User: How can a small helical binder hold a surface where greasy side chains lie among charges of both signs? That is the problem posed by this site on the UPF0102 protein Anamo_0249, from Synergistota.

The target sequence is: MGEMSRKDIGNWGEDVASSIVSQMGYRILKRNATFRRGELDIVALDDDELVIVEVRVRSRCDVQSPIESVGPRKIKSLIRAGRALVEQLEWEGPWRIDILGITLKPEDVGGYGWEYVKNITLGMM

The starting minibinder, 84 residues long, is: GIVEQHRSYLAQMRALLAEMKEALGAKNLPAGKDVLAESAELFFEAVEYSNKNPDPDADGILRETKKPFRQIQRLLRAYRRANQ

Folding the sequences together gives this model.
Amino acid sequence: MGEMSRKDIGNWGEDVASSIVSQMGYRILKRNATFRRGELDIVALDDDELVIVEVRVRSRCDVQSPIESVGPRKIKSLIRAGRALVEQLEWEGPWRIDILGITLKPEDVGGYGWEYVKNITLGMM
Amino acid sequence: GIVEQHRSYLAQMRALLAEMKEALGAKNLPAGKDVLAESAELFFEAVEYSNKNPDPDADGILRETKKPFRQIQRLLRAYRRANQ
């Protein structure tokens, strides 16, 4: 199985991502948020900062890590969607976009690894 | 009904605003952060409900629900700035 889109994380992948985000101490506000300018995988609070977490899931066989698959066009799309969310909420506080990469380990039942990149939009907004 | 559900969201948000005022008056920043999170969750729920159940008679109530949510955000931010 190749790299899954942010929309293809499935019930299992969504639950894994939510568990990881919660273990980091973030409070999940909404999963799979849908609005005019797109869809966001996880919206959470890290203290008083609104965090949009883009979730990328891929198999161990992929040549790129989940994080490396996020290019400039995807980042621009995430910024646009994040701005739309902030406007919809009338959010006046700080906010950021993070990436959670999950790598499936098919040889282990339910096994996976993960990596996390905080604030991919620093200096770009 | 739909209007009644939206009135419930508004009442809950107003109660959360009162909770924020109590938390900050008691200088309880952790409680204030919890209230902010609860208010954001509630507002997401209200927006989602509105999208699934459109009703022009409820639009004004949702608009009114935004006001206490914005006040919650502003109070916490002002408190944090004053107590840095």

Advisor: It has to cover nonpolar surface while leaving nearby charges with water or a partner. Binder helices 2 and 3 lie across the target's hydrophobic L29, V43, L89 and W91, which are bordered by basic R27 and K30 and acidic D47, D48, E90 and E92. Every structure here, and every shift in binding, is a computed prediction that no measurement has confirmed. Each mutant of the binder is compared with the template, the best design so far.

User: What happens with L36Y in helix 2 and R80N in helix 3?

Advisor: Predicted affinity falls sharply. In the template, L36 rests against target D48 and W91, while R80 forms salt bridges with target D47 and D48. The mutant cannot be placed reliably, so its contacts are unknown. Extra bulk, lost charge or both could be responsible.

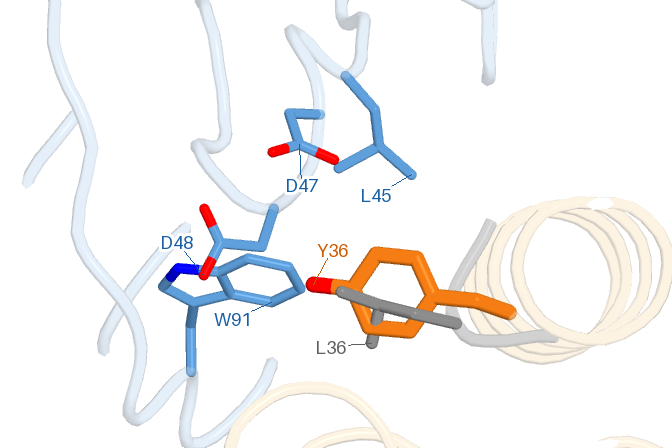
L36Y is shown with the old side chain in gray, the new one in orange, and target L45, D47, D48 and W91 in blue. The close-ups each come from a single predicted structure, whose polar contacts are dashed; the text goes by what most predictions agree on, which may be fewer bonds.

User: And F44D, in helix 2?

Advisor: The calculation disfavors it. F44 lies against target L29, K30, V43, L85 and L89, a largely nonpolar patch. No dependable bound structure emerges with aspartate, but burying a carboxylate there would probably be costly.

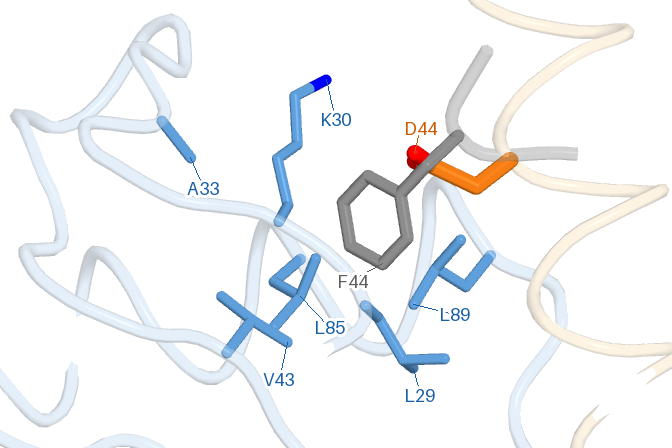
F44D is shown among target L29, K30, V43, L85 and L89.

User: What about F44I at the same position?

Advisor: Predicted affinity rises, and this mutant becomes the template. Isoleucine keeps contact with target L29, K30 and L89 but gives up V43 and L85. Elsewhere, binder E48 gains a hydrogen bond to the target's T34 backbone, and binder R70 loses its salt bridge to target E92. A compact, branched hydrophobe may let the helix settle better than the ring does.

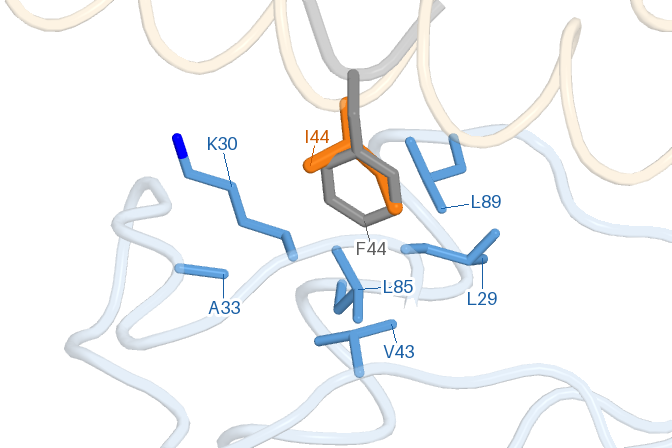
F44I appears beside target L29, K30, V43, L85 and L89.

User: How does K66M, in helix 3, fare?

Advisor: It lowers predicted affinity. Lysine both lies along target E90 and pairs with its charge, whereas methionine keeps only the side-by-side contact. The chains are similar in length, which suggests that the amino group is what matters.

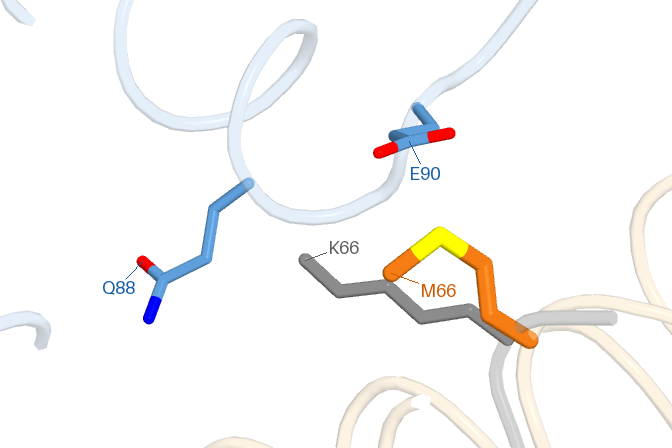
K66M is drawn with target Q88 and E90.

User: What does A37G do in helix 2?

Advisor: Predicted affinity is about unchanged, so the template stays. Alanine's methyl group meets target R27, while glycine only grazes R27, L29 and L45. That small contact apparently contributes little.

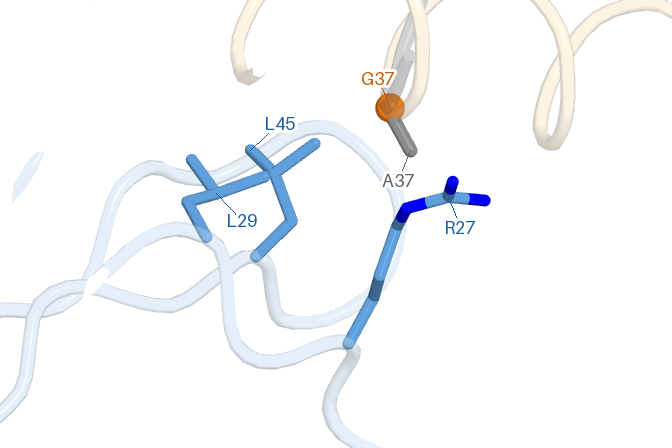
A37G is shown near target R27, L29 and L45.

User: Back at position 44, what comes of I44M?

Advisor: Methionine is disfavored by the calculation. It retains isoleucine's contacts with target L29, K30 and L89 and adds F35 and V43, but binder E48 loses its hydrogen bond to the target's T34 backbone. Touching more residues need not mean fitting better: the longer, more flexible chain may cost more to hold in place.

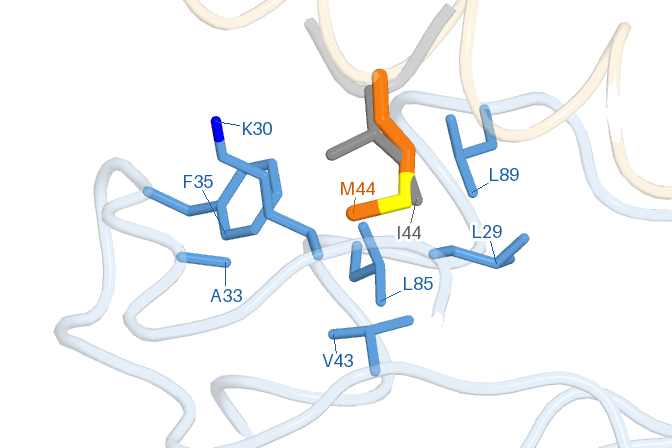
I44M appears among target L29, K30, F35, V43 and L89.

User: And A37E?

Advisor: Predicted affinity drops steeply. Glutamate keeps alanine's contact with target R27, adds a salt bridge to it and reaches target L45, so the contacts do not explain the result. Since glycine is tolerated, one possibility is that this spot is too enclosed for a larger, charged group.

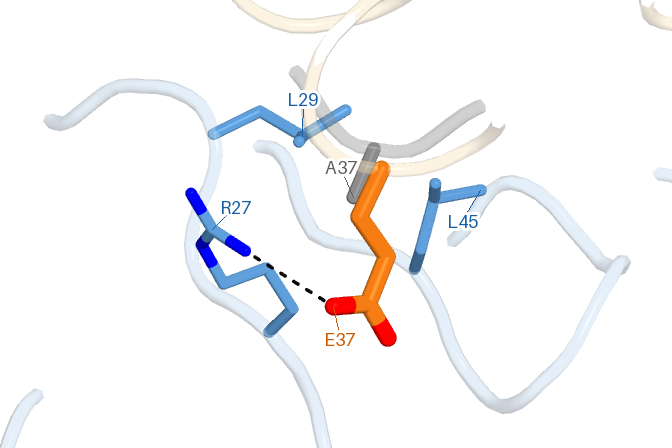
A37E is drawn beside target R27, L29 and L45.

User: What if E41V and E48L replace two glutamates of helix 2 together?

Advisor: The calculation strongly disfavors the pair. In the template, E41 pairs with target R27 and touches L29, while E48 pairs with target K30 and hydrogen-bonds to the T34 backbone. The mutant has no trustworthy placement. Neither new side chain can make those polar bonds, but the loss cannot be assigned to either mutation alone.

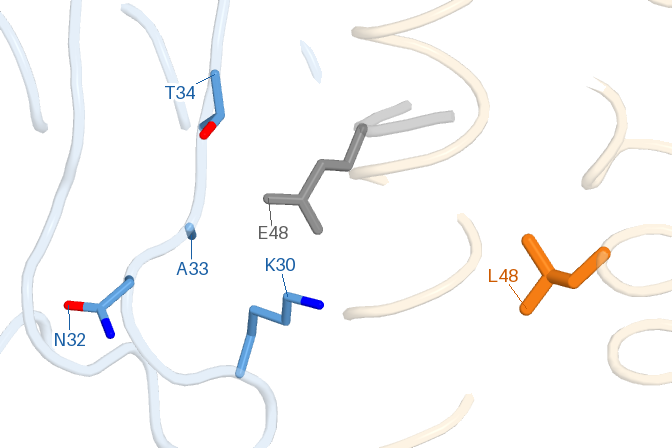
E48L, laid onto the earlier design's pose, is shown with target K30, N32, A33 and T34.

User: How about L36V on its own?

Advisor: Predicted affinity falls. Leucine reaches target D48 and W91, whereas valine merely brushes target L45. Although still hydrophobic, valine is a carbon shorter and seems unable to span the gap.

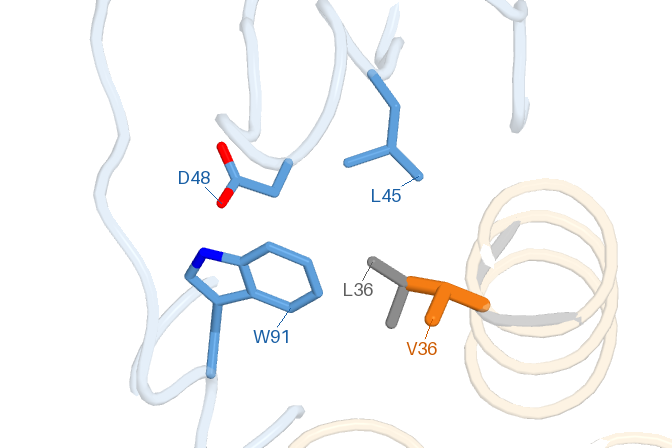
L36V is shown facing target L45, D48 and W91.

User: Farther along helix 2, what is the effect of N51F?

Advisor: It brings a large fall in predicted affinity. N51 only skims target T34, F35, R36 and Q88, and the mutant's binding geometry is uncertain, so contacts offer little explanation. A big nonpolar ring may not fit where a small amide does.

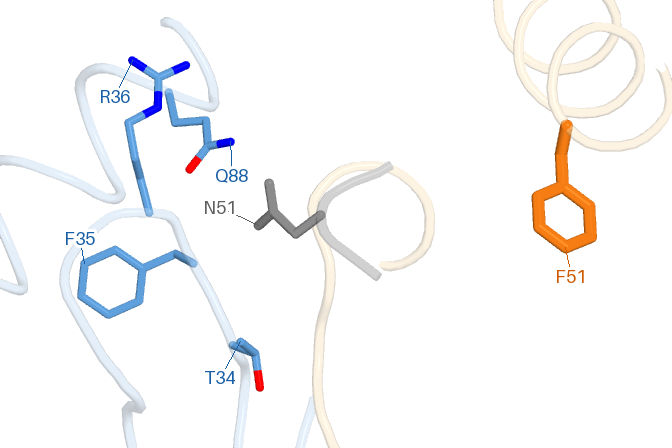
N51F is overlaid on the earlier design's pose, near target T34, F35, R36 and Q88.

User: What does the charge reversal E48K do?

Advisor: It is heavily disfavored by the calculation. Glutamate's salt bridge to target K30 and hydrogen bond to the T34 backbone disappear, and the new lysine puts a positive charge close to K30. Binder K33 gains contact with target D47, and binder R70 loses contact with target E92. Repulsion between the lysines is a likely cause.

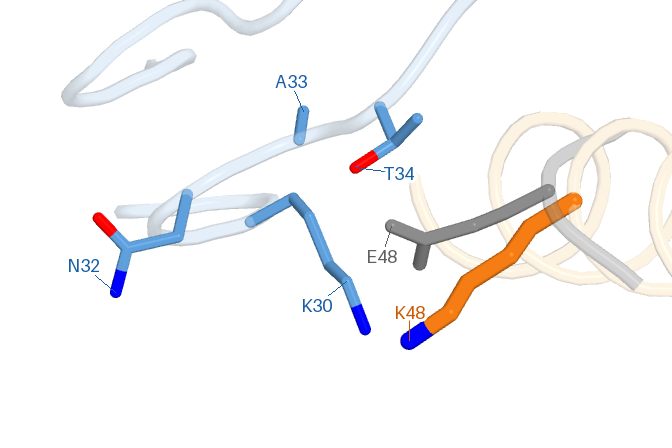
E48K appears with target K30, N32, A33 and T34.

User: And D34E in helix 2, combined with R80K?

Advisor: Predicted affinity holds about level, and neither mutation is carried forward. D34 scarcely reaches target R27, while the longer glutamate forms a salt bridge with it. K80 preserves arginine's bridges to target D47 and D48, and binder K33 gains contact with D47. An added ion pair may bring little when water competes for both charges.

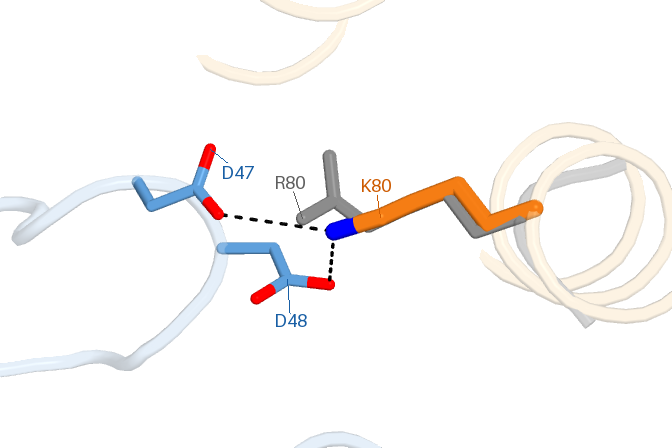
R80K is drawn opposite target D47 and D48.

User: What happens with L36W?

Advisor: Predicted affinity falls a long way. Tryptophan keeps leucine's contact with target W91 but loses D48. Around target E92, binder Q73 loses its hydrogen bond to the backbone, and binder R70 trades close packing for a salt bridge. The bulky ring may disturb how helix 3 sits. Taken with valine, this suggests a narrow size preference at position 36.

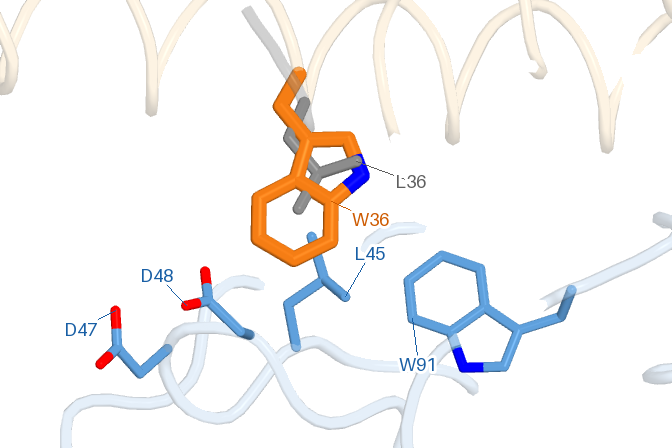
L36W is shown among target L45, D47, D48 and W91.

User: How does A40G in helix 2 fare alongside R80K?

Advisor: The calculation disfavors this mutant. A40 sits against target L29, which glycine hardly reaches, while K80 again keeps the bridges to target D47 and D48. Losing a methyl group and loosening the helix are plausible costs, though neither mutation is examined alone.

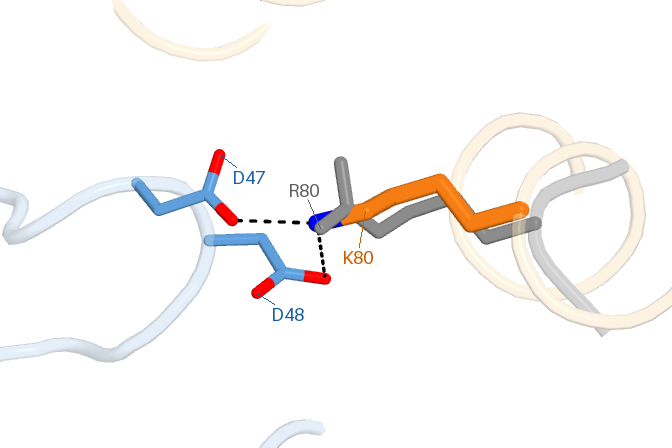
R80K appears beside target D47 and D48.

User: What about E38R with E41M, both in helix 2?

Advisor: Together they raise predicted affinity, and both join F44I in the template. Position 38 has only glancing contact with target R27 before and after. At position 41, methionine gives up glutamate's salt bridge to R27 and stays against target L29. A nonpolar chain may suit that leucine better, and the more positive binder may suit the site's acidic residues, but the contributions cannot be separated.

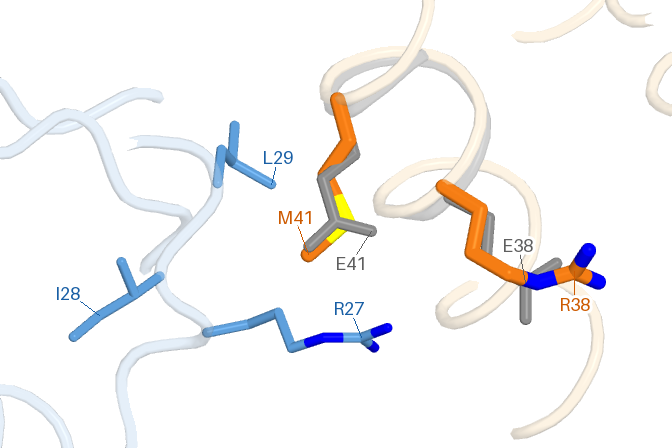
E41M and E38R are shown with target R27, I28 and L29.

User: And N51L?

Advisor: Leucine is strongly disfavored by the calculation. In this template N51 makes only faint contact with target Q88, and the mutant yields no reliable complex to inspect. Since phenylalanine fares similarly, the position may need a small or polar side chain.

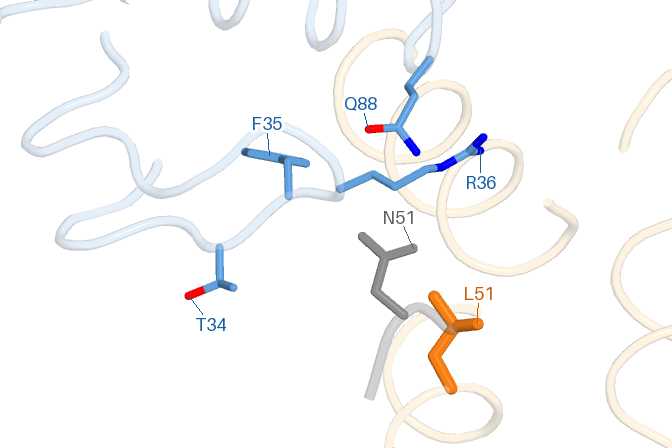
N51L is superimposed on the earlier design's pose, beside target T34, F35, R36 and Q88.

User: What does F43A do in helix 2?

Advisor: Predicted affinity rises, so F43A enters the template. Phenylalanine presses on target L89, which alanine only just reaches. Meanwhile binder I44 gains contact with target V43, binder N51 hydrogen-bonds to target Q88, and binder K66 bonds to that residue's backbone. K66 loses its salt bridge to target E90, and binder R77 its close packing with target E92. Removing the ring may let neighboring residues seat better, with lysine's amino group finding another partner.

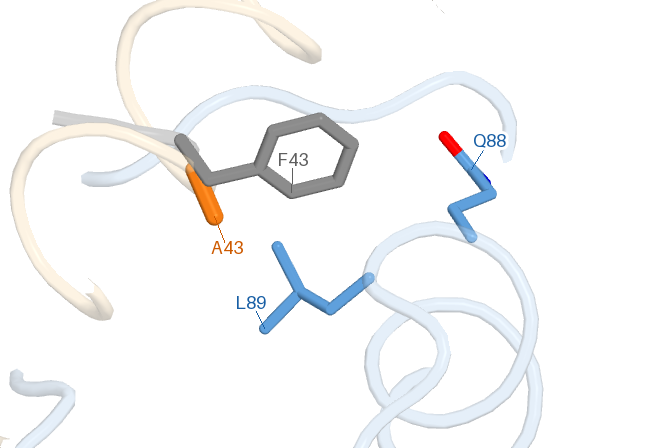
F43A is drawn next to target Q88 and L89.

User: How does E48M compare?

Advisor: The calculation is essentially indifferent, and the template keeps E48. Glutamate pairs with target K30, bonds to the T34 backbone and touches F35. Methionine instead lies along target K30, A33, T34 and F35. Nonpolar contact seems to make up for the polar bonds, so a negative charge appears optional here.

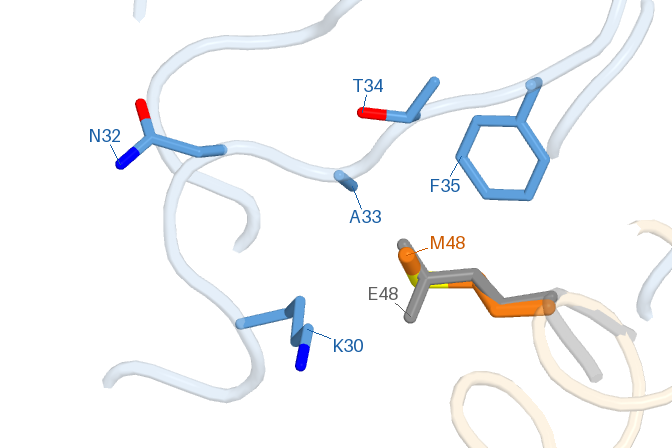
E48M is shown against target K30, A33, T34 and F35.

User: And A43T together with L76F in helix 3?

Advisor: Predicted affinity stays about the same, leaving the template as it is. Threonine makes fuller contact with target L89 than alanine does, and phenylalanine settles against target D48, which leucine only brushes. Binder I44, however, loses contact with target V43. These gains and losses may cancel.

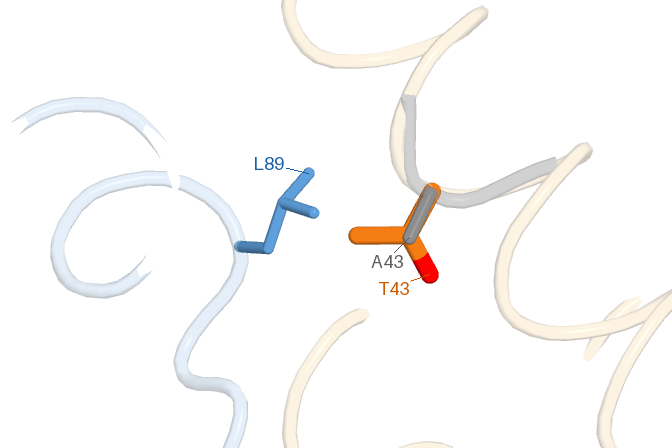
A43T appears with target L89.

User: Which design ranks best overall?

Advisor: It is the one carrying E38R, E41M, F43A and F44I, whose predicted affinity is far above that of the start and whose interface is modelled with confidence.

Its sequence is: GIVEQHRSYLAQMRALLAEMKEALGAKNLPAGKDVLARSAMLAIEAVEYSNKNPDPDADGILRETKKPFRQIQRLLRAYRRANQ

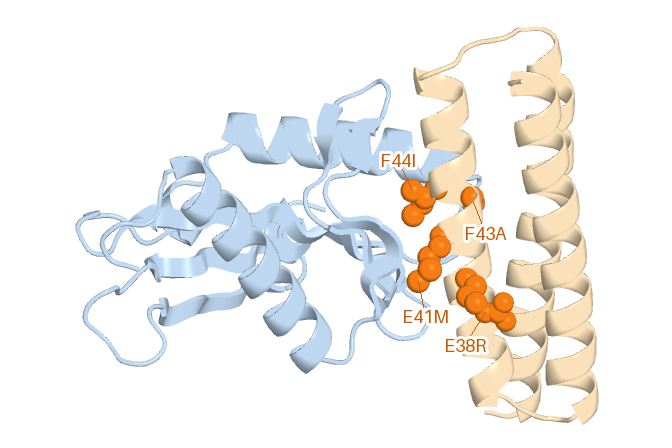
The whole final complex is shown with the target in pale blue, the binder in pale orange, and the side chains changed by E38R, E41M, F43A and F44I as orange spheres.

User: So what does this target want from a binder?

Advisor: The predictions favor a helix 2 face of carefully sized nonpolar side chains. Binder I44 covers target L29, K30, V43 and L89, and is preferred to phenylalanine, methionine or aspartate. Binder L36 fits against target L45, D48 and W91, where valine seems too short and tryptophan too bulky. Small residues suit binder positions 37 and 43, and alanine at 40 keeps contact with target L29. Binder M41 lies over target R27 and L29, though its support comes only in combination with R38.

Around that core, the predictions favor polar partners. Binder N51 and K66 hydrogen-bond to target Q88, while binder position 48 accepts glutamate or methionine beside target K30. In the modelled complex, binder F69 and Q73 cover target W91, binder R70, R74 and R77 meet the target's E90 and E92 loop, and binder K33 and R80 meet its D47 and D48 loop, although none of these is mutated alone.

The calculation argues against acids at binder positions 37 and 44, lysine at 48, leucine or phenylalanine at 51, and methionine at 66. It also gives no reason to add contacts for their own sake, since at positions 43 and 44 a smaller side chain than the original ring has the higher predicted affinity.